User: The target is a DNA endonuclease from an unclassified Caudoviricetes virus, possibly just one domain. Where does this 64-residue minibinder sit on it?

Target: MSEVLWKAVEGYEGLYEVSSDGRVRSLNYGGVKGKVRELSPWSNKGYPRVRLWKDKKPAKKLVHRLVAQAFIKNPKNLPEVNHIDENPSNCHLSNLEWCSRKYNNSYGTGNERRSKKLMNGKLSKPVVAMDPHSGKVIYSFESLREAGRSGFDPPNISSCCRGKLRTHGGFIWKYLNT

Starting binder: MISFDEFIVRLRNSDDPLKREVARMIRRYIFRGISKAALLEIAEYFSPEFRELLEEGFALLERQ

Predicted complex (target, then binder):
Amino acid sequence: MSEVLWKAVEGYEGLYEVSSDGRVRSLNYGGVKGKVRELSPWSNKGYPRVRLWKDKKPAKKLVHRLVAQAFIKNPKNLPEVNHIDENPSNCHLSNLEWCSRKYNNSYGTGNERRSKKLMNGKLSKPVVAMDPHSGKVIYSFESLREAGRSGFDPPNISSCCRGKLRTHGGFIWKYLNT
Amino acid sequence: MISFDEFIVRLRNSDDPLKREVARMIRRYIFRGISKAALLEIAEYFSPEFRELLEEGFALLERQ
Repeated sequence: MSEVLWKAVEGYEGLYEVSSDGRVRSLNYGGVKGKVRELSPWSNKGYPRVRLWKDKKPAKKLVHRLVAQAFIKNPKNLPEVNHIDENPSNCHLSNLEWCSRKYNNSYGTGNERRSKKLMNGKLSKPVVAMDPHSGKVIYSFESLREAGRSGFDPPNISSCCRGKLRTHGGFIWKYLNT
Repeated sequence: MISFDEFIVRLRNSDDPLKREVARMIRRYIFRGISKAALLEIAEYFSPEFRELLEEGFALLERQ
């Protein structure tokens, strides 16, 4: 039995709520207090949107941002919300992550197509960096590209994961396999 | 017993970085095709609590 969470839309307390799976509902639909009704989002470039009213002023809101704002803390005040499965219509909280604009623009498989995949998706696999002395995981990255943005060398990481190089950057590296 | 959505929200918003990492691993299972076996294997390099939370997340997912 699946149970979704509902929370107030930030700035619209008592007026609208958003669910953990990306539904938005009015608590006073049509101006009728207590009349609860789920809104029908429309898509612009694949991103679901709703129009919310407060003080007789409309505002267009991106559903995935409403979900992230309600359910996921953002202490670094990151400006964007990424869809992990690259499907803008999937607004479930578990699919969403606060991120920088740069990270969001370079996320996904598009750049890999331009870069030519050499190892059947292994460049896109998550990797972990482990301290060779303690054996504990120190870093976890979503991809070789993300590790590269953190200052490591993706080809050397790949060589470590494949057993061709013992360490890189002081760490043992492993892919997370499917 | 709490729902998967409440469980994952609690982990993602935890002050404990290990709990936030458990949430990341569960999402890799869901969205990145990473196997339960691979995640349980790597959990040995974290802590027993990490493994227990990961297994709880998997169990909650199966009940959905």

Model: Its first helix lies against the target's Leu5, Phe71 and Leu93. The second runs from Ile84 and Ser94 to Ser140 and Glu142, and the third reaches Val137 and Leu176. Every structure and outcome here comes from computer prediction, with nothing measured in a lab.

User: Each mutant builds on the parent, the best binder so far. True or false: glutamine in place of Arg28, with valine in place of Phe46, strengthens predicted binding.

Model: False; predicted binding gets weaker. Arg28 hydrogen-bonds to the target's Ser140 and forms a salt bridge with Glu142, whereas the shorter, neutral glutamine only grazes them. Val46 still touches the target's Val137, so position 28 is the likelier cause.

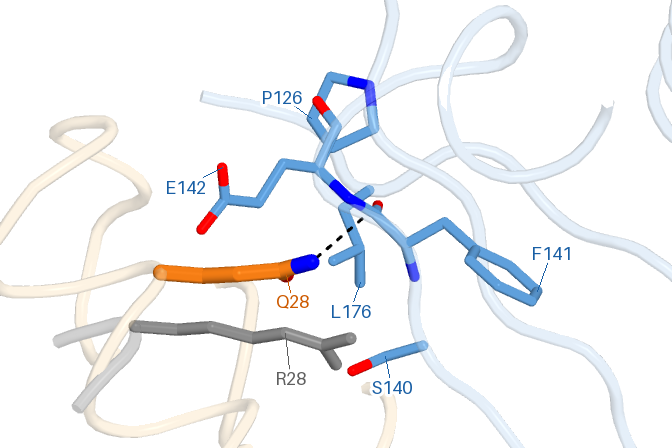
Glutamine in place of Arg28 near Ser140 and Glu142, with the old side chain gray, the new one orange and target residues blue. In every panel, a dashed line is a polar contact in that particular model; the text follows the consensus of the predictions, so the two can differ.

User: Suppose glutamine in place of Asn13 and phenylalanine in place of Ile42 were introduced. What would happen?

Model: Binding would probably weaken sharply, and no reliable pose emerges. Asn13 hydrogen-bonds to the target's backbone at Phe71 and Lys73, while Ile42 rests against Val128 and Leu176. Either larger replacement might spoil a close fit.

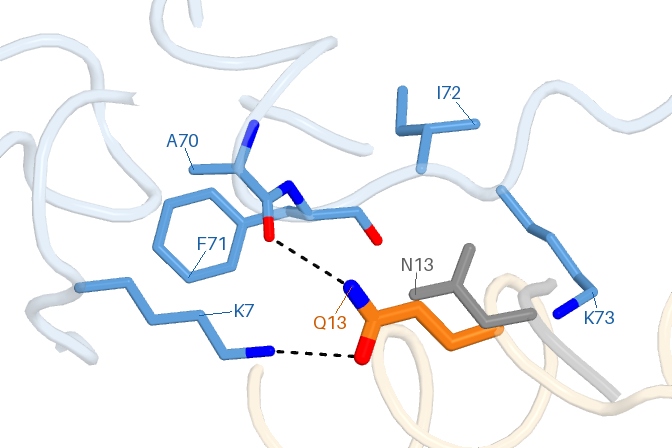
Glutamine in place of Asn13, beside the target's Phe71 and Lys73.

User: How is the thermodynamic favourability of binding affected by arginine in place of Glu6, with isoleucine in place of Met25?

Model: It is predicted to fall steeply. Arg6 gains a salt bridge with the target's Glu3, but Ile25 loses methionine's contact with Leu176, and the binder's Arg28 lets go of Ser140. Branched isoleucine may fit poorly, though neither mutation is isolated.

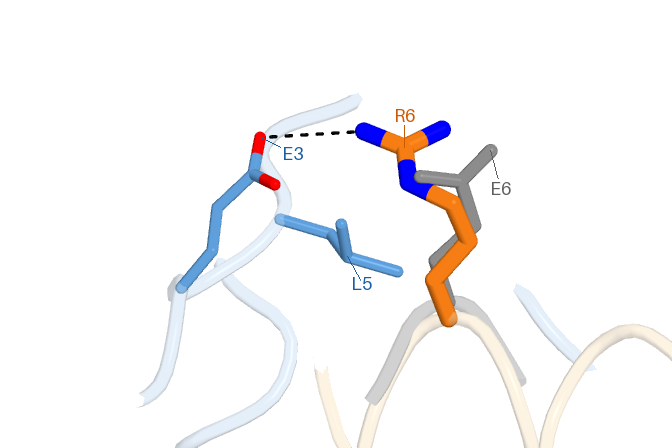
Arginine in place of Glu6, with the target's Glu3 and Leu5.

User: True or false: alanine in place of Gly33, with methionine in place of Leu39, strengthens predicted binding.

Model: False; it weakens in the prediction. Neither position has much contact before or after, although the binder's Arg27 comes off the target's Ser94. The contacts leave the cause unclear.

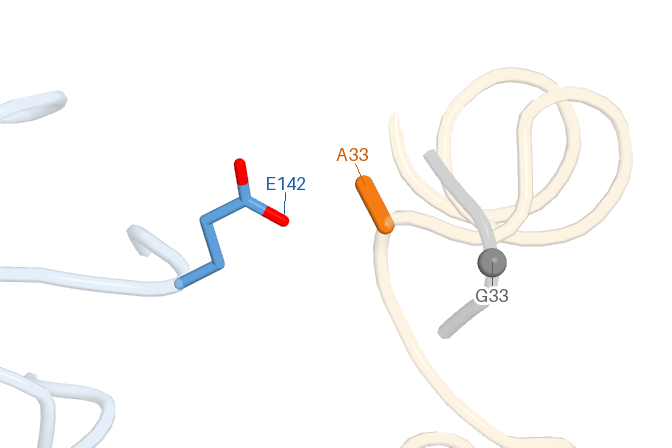
Alanine in place of Gly33, near the target's Glu142.

User: Suppose serine goes in place of Tyr45. What happens?

Model: Binding probably weakens. Tyrosine's ring lies against the target's Met130, while little serine makes no lasting contact, suggesting that bulk helps here.

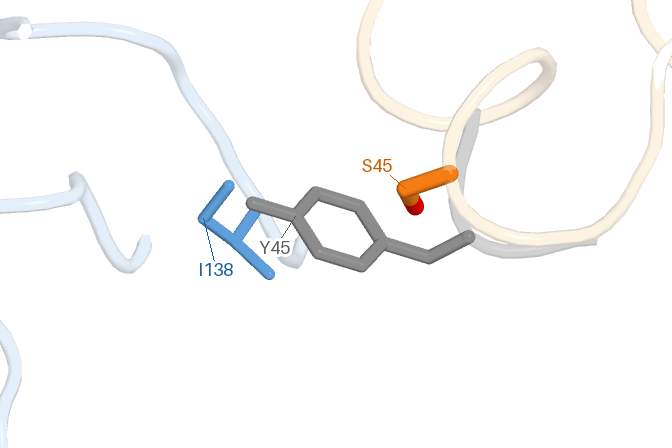
Serine in place of Tyr45, with the target's Ile138.

User: How does favourability respond to phenylalanine in place of Asp5, with isoleucine in place of Arg32?

Model: The computed favourability plunges, leaving no dependable pose. Asp5 hydrogen-bonds to the target's Ser20 and His92, and Arg32 pairs with Glu142. Hydrophobic side chains can do neither job, but which loss matters more is unknown.

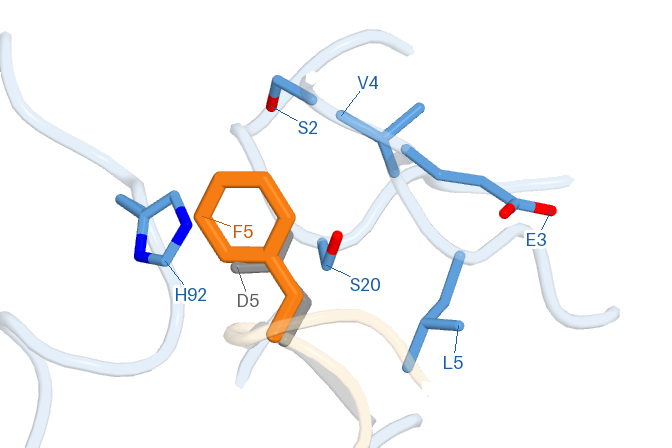
Phenylalanine in place of Asp5, overlaid on the parent's pose near the target's Ser20 and His92.

User: True or false: valine in place of Tyr45, with tyrosine in place of Phe46, strengthens predicted binding.

Model: False; predicted binding is much weaker. Tyr46 adds hydrogen bonds to the target's Ser140, but Val45 trades Met130 for Val137, and the binder's Arg27 loses its salt bridge to the target's Glu97. As with serine, removing the ring at 45 may contribute.

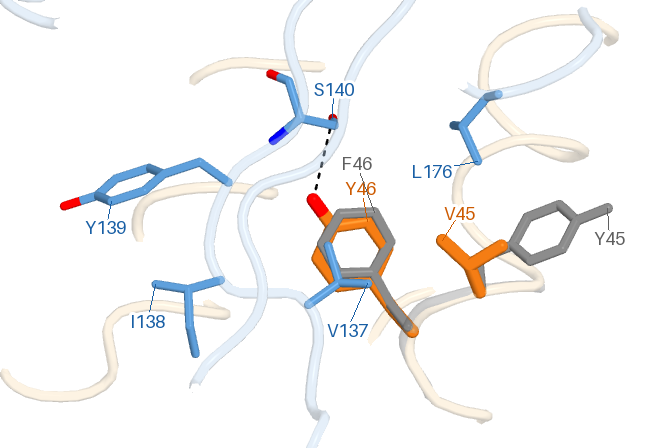
Valine in place of Tyr45 and tyrosine in place of Phe46, near the target's Val137 and Ser140.

User: What would tyrosine in place of Glu6 do?

Model: Probably little at all. Both side chains lean on the target's Leu5, so the negative charge seems dispensable. The parent stays.

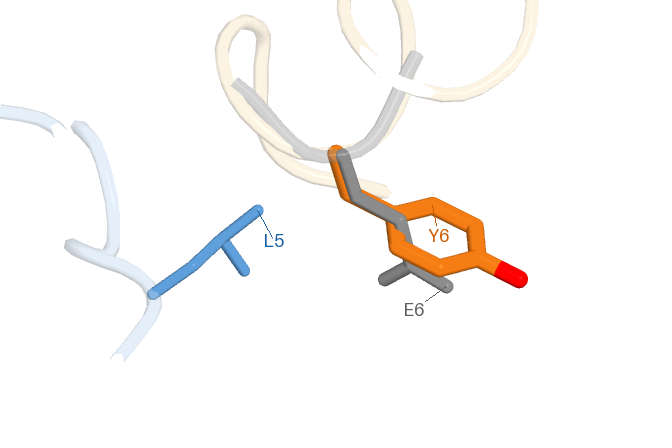
Tyrosine in place of Glu6, beside the target's Leu5.

User: How is favourability affected by phenylalanine in place of Ile8, with arginine in place of Glu52?

Model: It goes up in the prediction, and this mutant becomes the parent. Phe8 keeps isoleucine's contact with the target's Leu93 and also reaches Ser94, although the binder's Arg12 loses its hydrogen bonds to the target's backbone. Position 52 has no steady contact either way. The broader ring is a plausible cause, but the mutations are not tested separately.

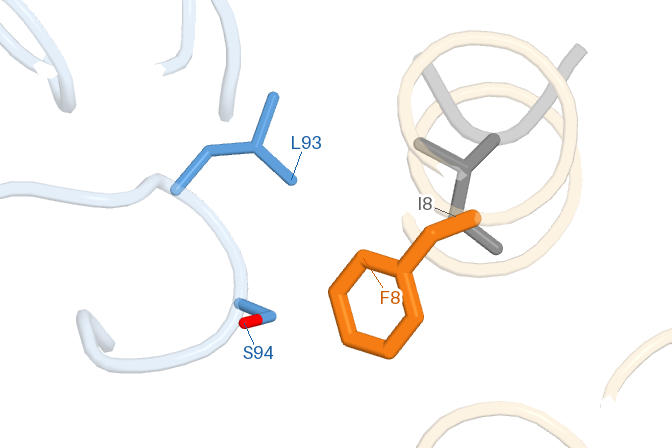
Phenylalanine in place of Ile8, with the target's Leu93 and Ser94.

User: True or false: tryptophan in place of Asn13 strengthens predicted binding.

Model: False; predicted binding drops drastically, with no trustworthy pose. Asparagine's small amide can both donate and accept hydrogen bonds along the target's backbone at Phe71 and Lys73. Bulky tryptophan probably cannot match that geometry, and the earlier glutamine mutant is consistent with a tight fit.

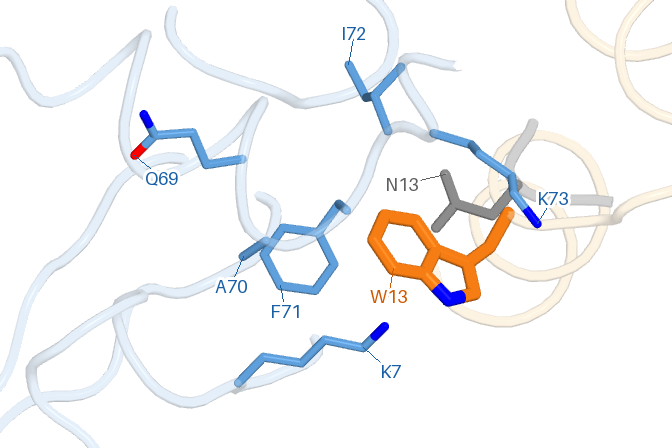
Tryptophan in place of Asn13, near the target's Phe71, Ile72 and Lys73.

User: Suppose arginine goes in place of Ser35. What then?

Model: Little change is expected, so it is not kept. Serine has no steady contact in this parent, while arginine hydrogen-bonds to the backbone of the target's last residue, Thr178. A bond to a possibly mobile chain end may be worth little.

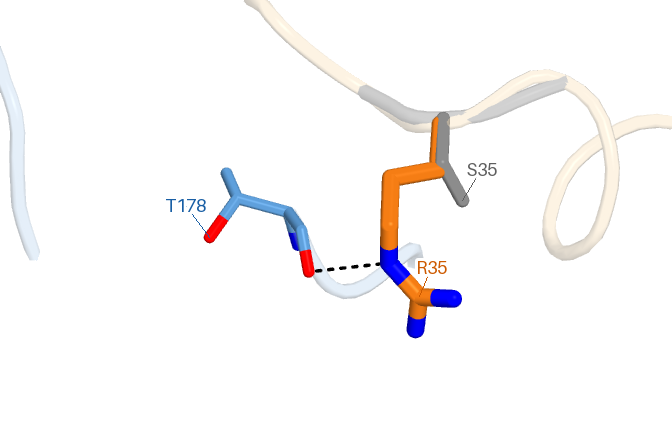
Arginine in place of Ser35, beside the target's Thr178.

User: How does favourability fare with proline in place of Val9 and methionine in place of Glu41?

Model: It is predicted to drop sharply, and the pose becomes uncertain. Val9 nestles against the target's Phe71 and Leu93, whereas Glu41 makes no lasting contact. Proline lacks the backbone hydrogen a helix needs, making it the likelier culprit.

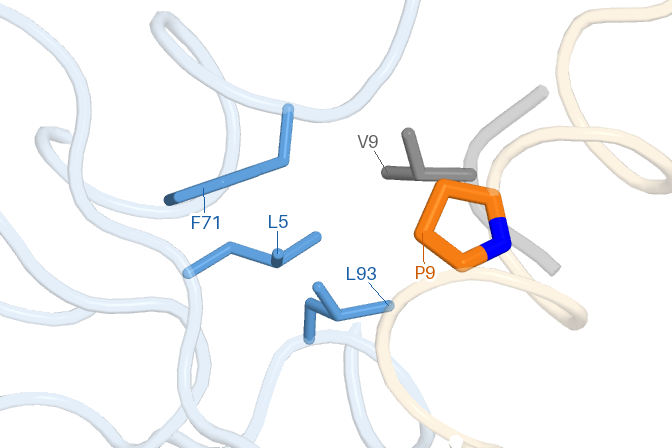
Proline in place of Val9, near the target's Leu5, Phe71 and Leu93.

User: True or false: glutamine in place of Asp15, with tyrosine in place of Glu21, strengthens predicted binding.

Model: False; the modelled binding is far weaker, without a convincing pose. Asp15 only brushes the target's Lys73, but Glu21 hydrogen-bonds to Ser140. Exchanging that carboxylate for a large ring may be the problem, though both residues change together.

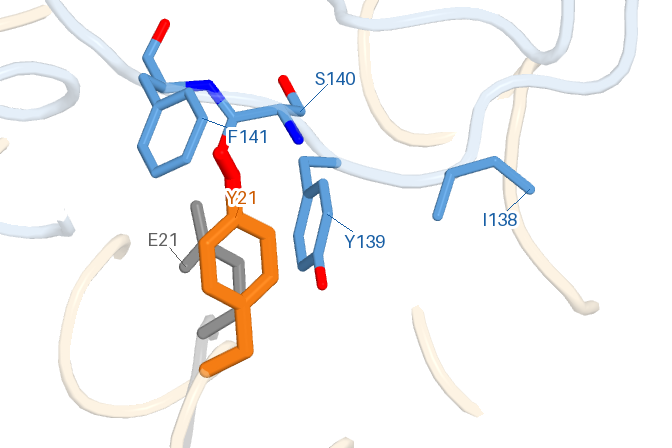
Tyrosine in place of Glu21, near the target's Tyr139 and Ser140.

User: Suppose lysines go in place of both Arg28 and Arg32. What happens?

Model: Binding probably weakens, although both charges remain. Lys28 bonds to the target's Ser140 backbone instead of its side chain and pairs with Glu146. Lys32 gives up the salt bridge to Glu142 and hydrogen-bonds to Tyr107.

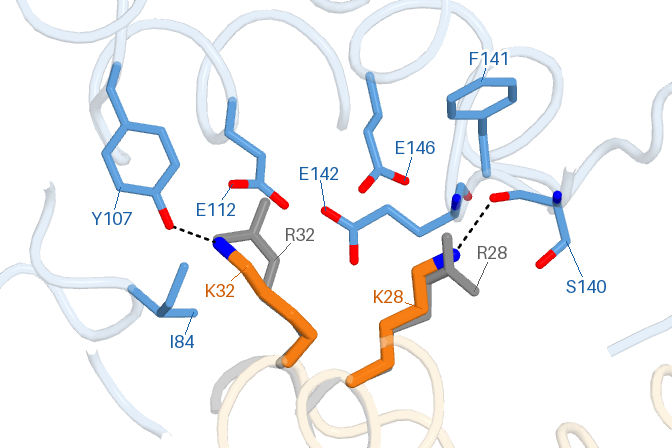
Lysines in place of Arg28 and Arg32, near the target's Tyr107, Ser140, Glu142 and Glu146.

User: How is favourability affected by lysine in place of Arg32 alone?

Model: It is essentially unaffected in the prediction, and the parent stays. Lysine exchanges the target's Glu142 for Glu112 and Tyr107, apparently an even trade. That points to position 28 for the double mutant's decline.

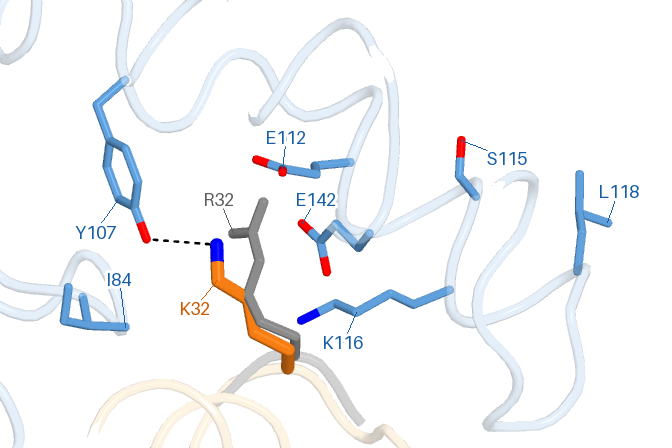
Lysine in place of Arg32, with the target's Tyr107, Glu112 and Glu142.

User: True or false: asparagine in place of Arg28 strengthens predicted binding.

Model: False; predicted binding declines. Asparagine loses the hydrogen bond to the target's Ser140 and only skims nearby residues. Together with the glutamine and lysine mutants, this suggests a need for arginine's long reach and forked, hydrogen-bonding tip, beyond charge alone.

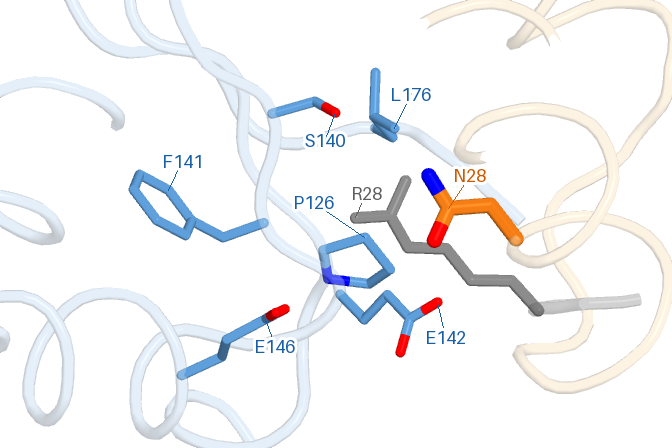
Asparagine in place of Arg28, near the target's Pro126, Ser140 and Glu142.

User: Suppose tyrosine goes in place of Phe31. What happens?

Model: Binding likely improves, and the mutation is kept. The ring still sits against the target's Ile84, Asp85, Ser94 and Asn95, and now hydrogen-bonds to Ser94. The binder's Arg27 also gains a bond to the target's Leu96 backbone. The hydroxyl seems to suit this partly polar patch at no cost in packing.

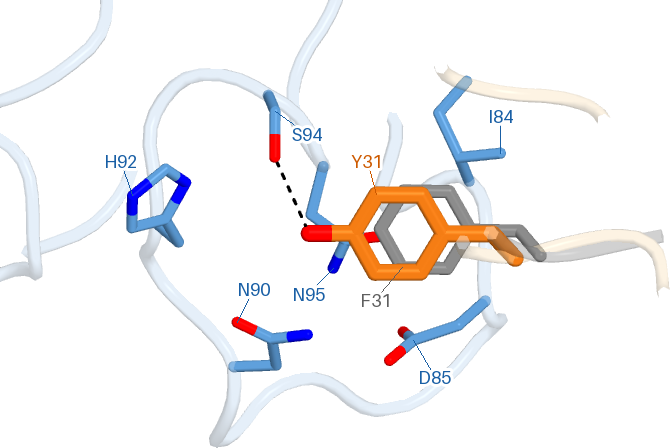
Tyrosine in place of Phe31, with the target's Ile84, Asp85, Ser94 and Asn95.

User: Which design is best overall, and what does this target want?

Model: That last mutant, carrying Phe8, Tyr31 and Arg52, has a confidently modelled interface and is predicted to bind far better than the start.

Final binder: MISFDEFFVRLRNSDDPLKREVARMIRRYIYRGISKAALLEIAEYFSPEFRRLLEEGFALLERQ

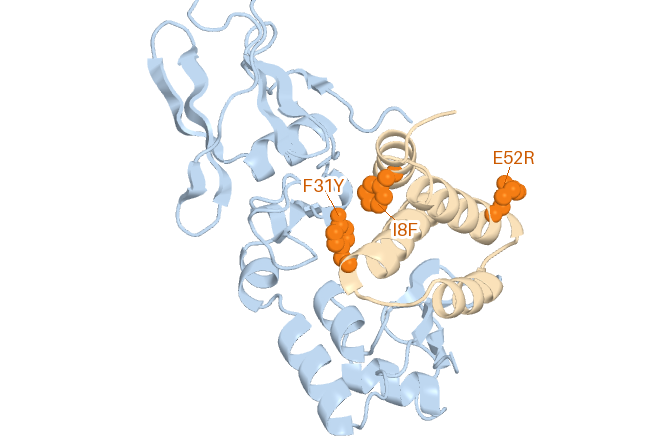
The final complex, with the target pale blue, the binder pale orange and the mutated side chains as orange spheres.

On the binder's first helix, the predictions favor asparagine at 13 against the target's backbone, and hydrophobic residues at 8 and 9 over Leu93. On the second, they favor arginine at 28 for the target's Ser140, Glu142 and Glu146, and tyrosine at 31 for Ser94. On the third, they favor keeping the ring at 45. Support for the binder's Asp5, Phe8, Val9 and Glu21 comes only from contacts and paired mutations.

Binder position 6 tolerates tyrosine, 32 lysine and 35 arginine. The predictions argue against enlarging 13, shortening 28, shrinking 45 and, less certainly, putting proline in the first helix.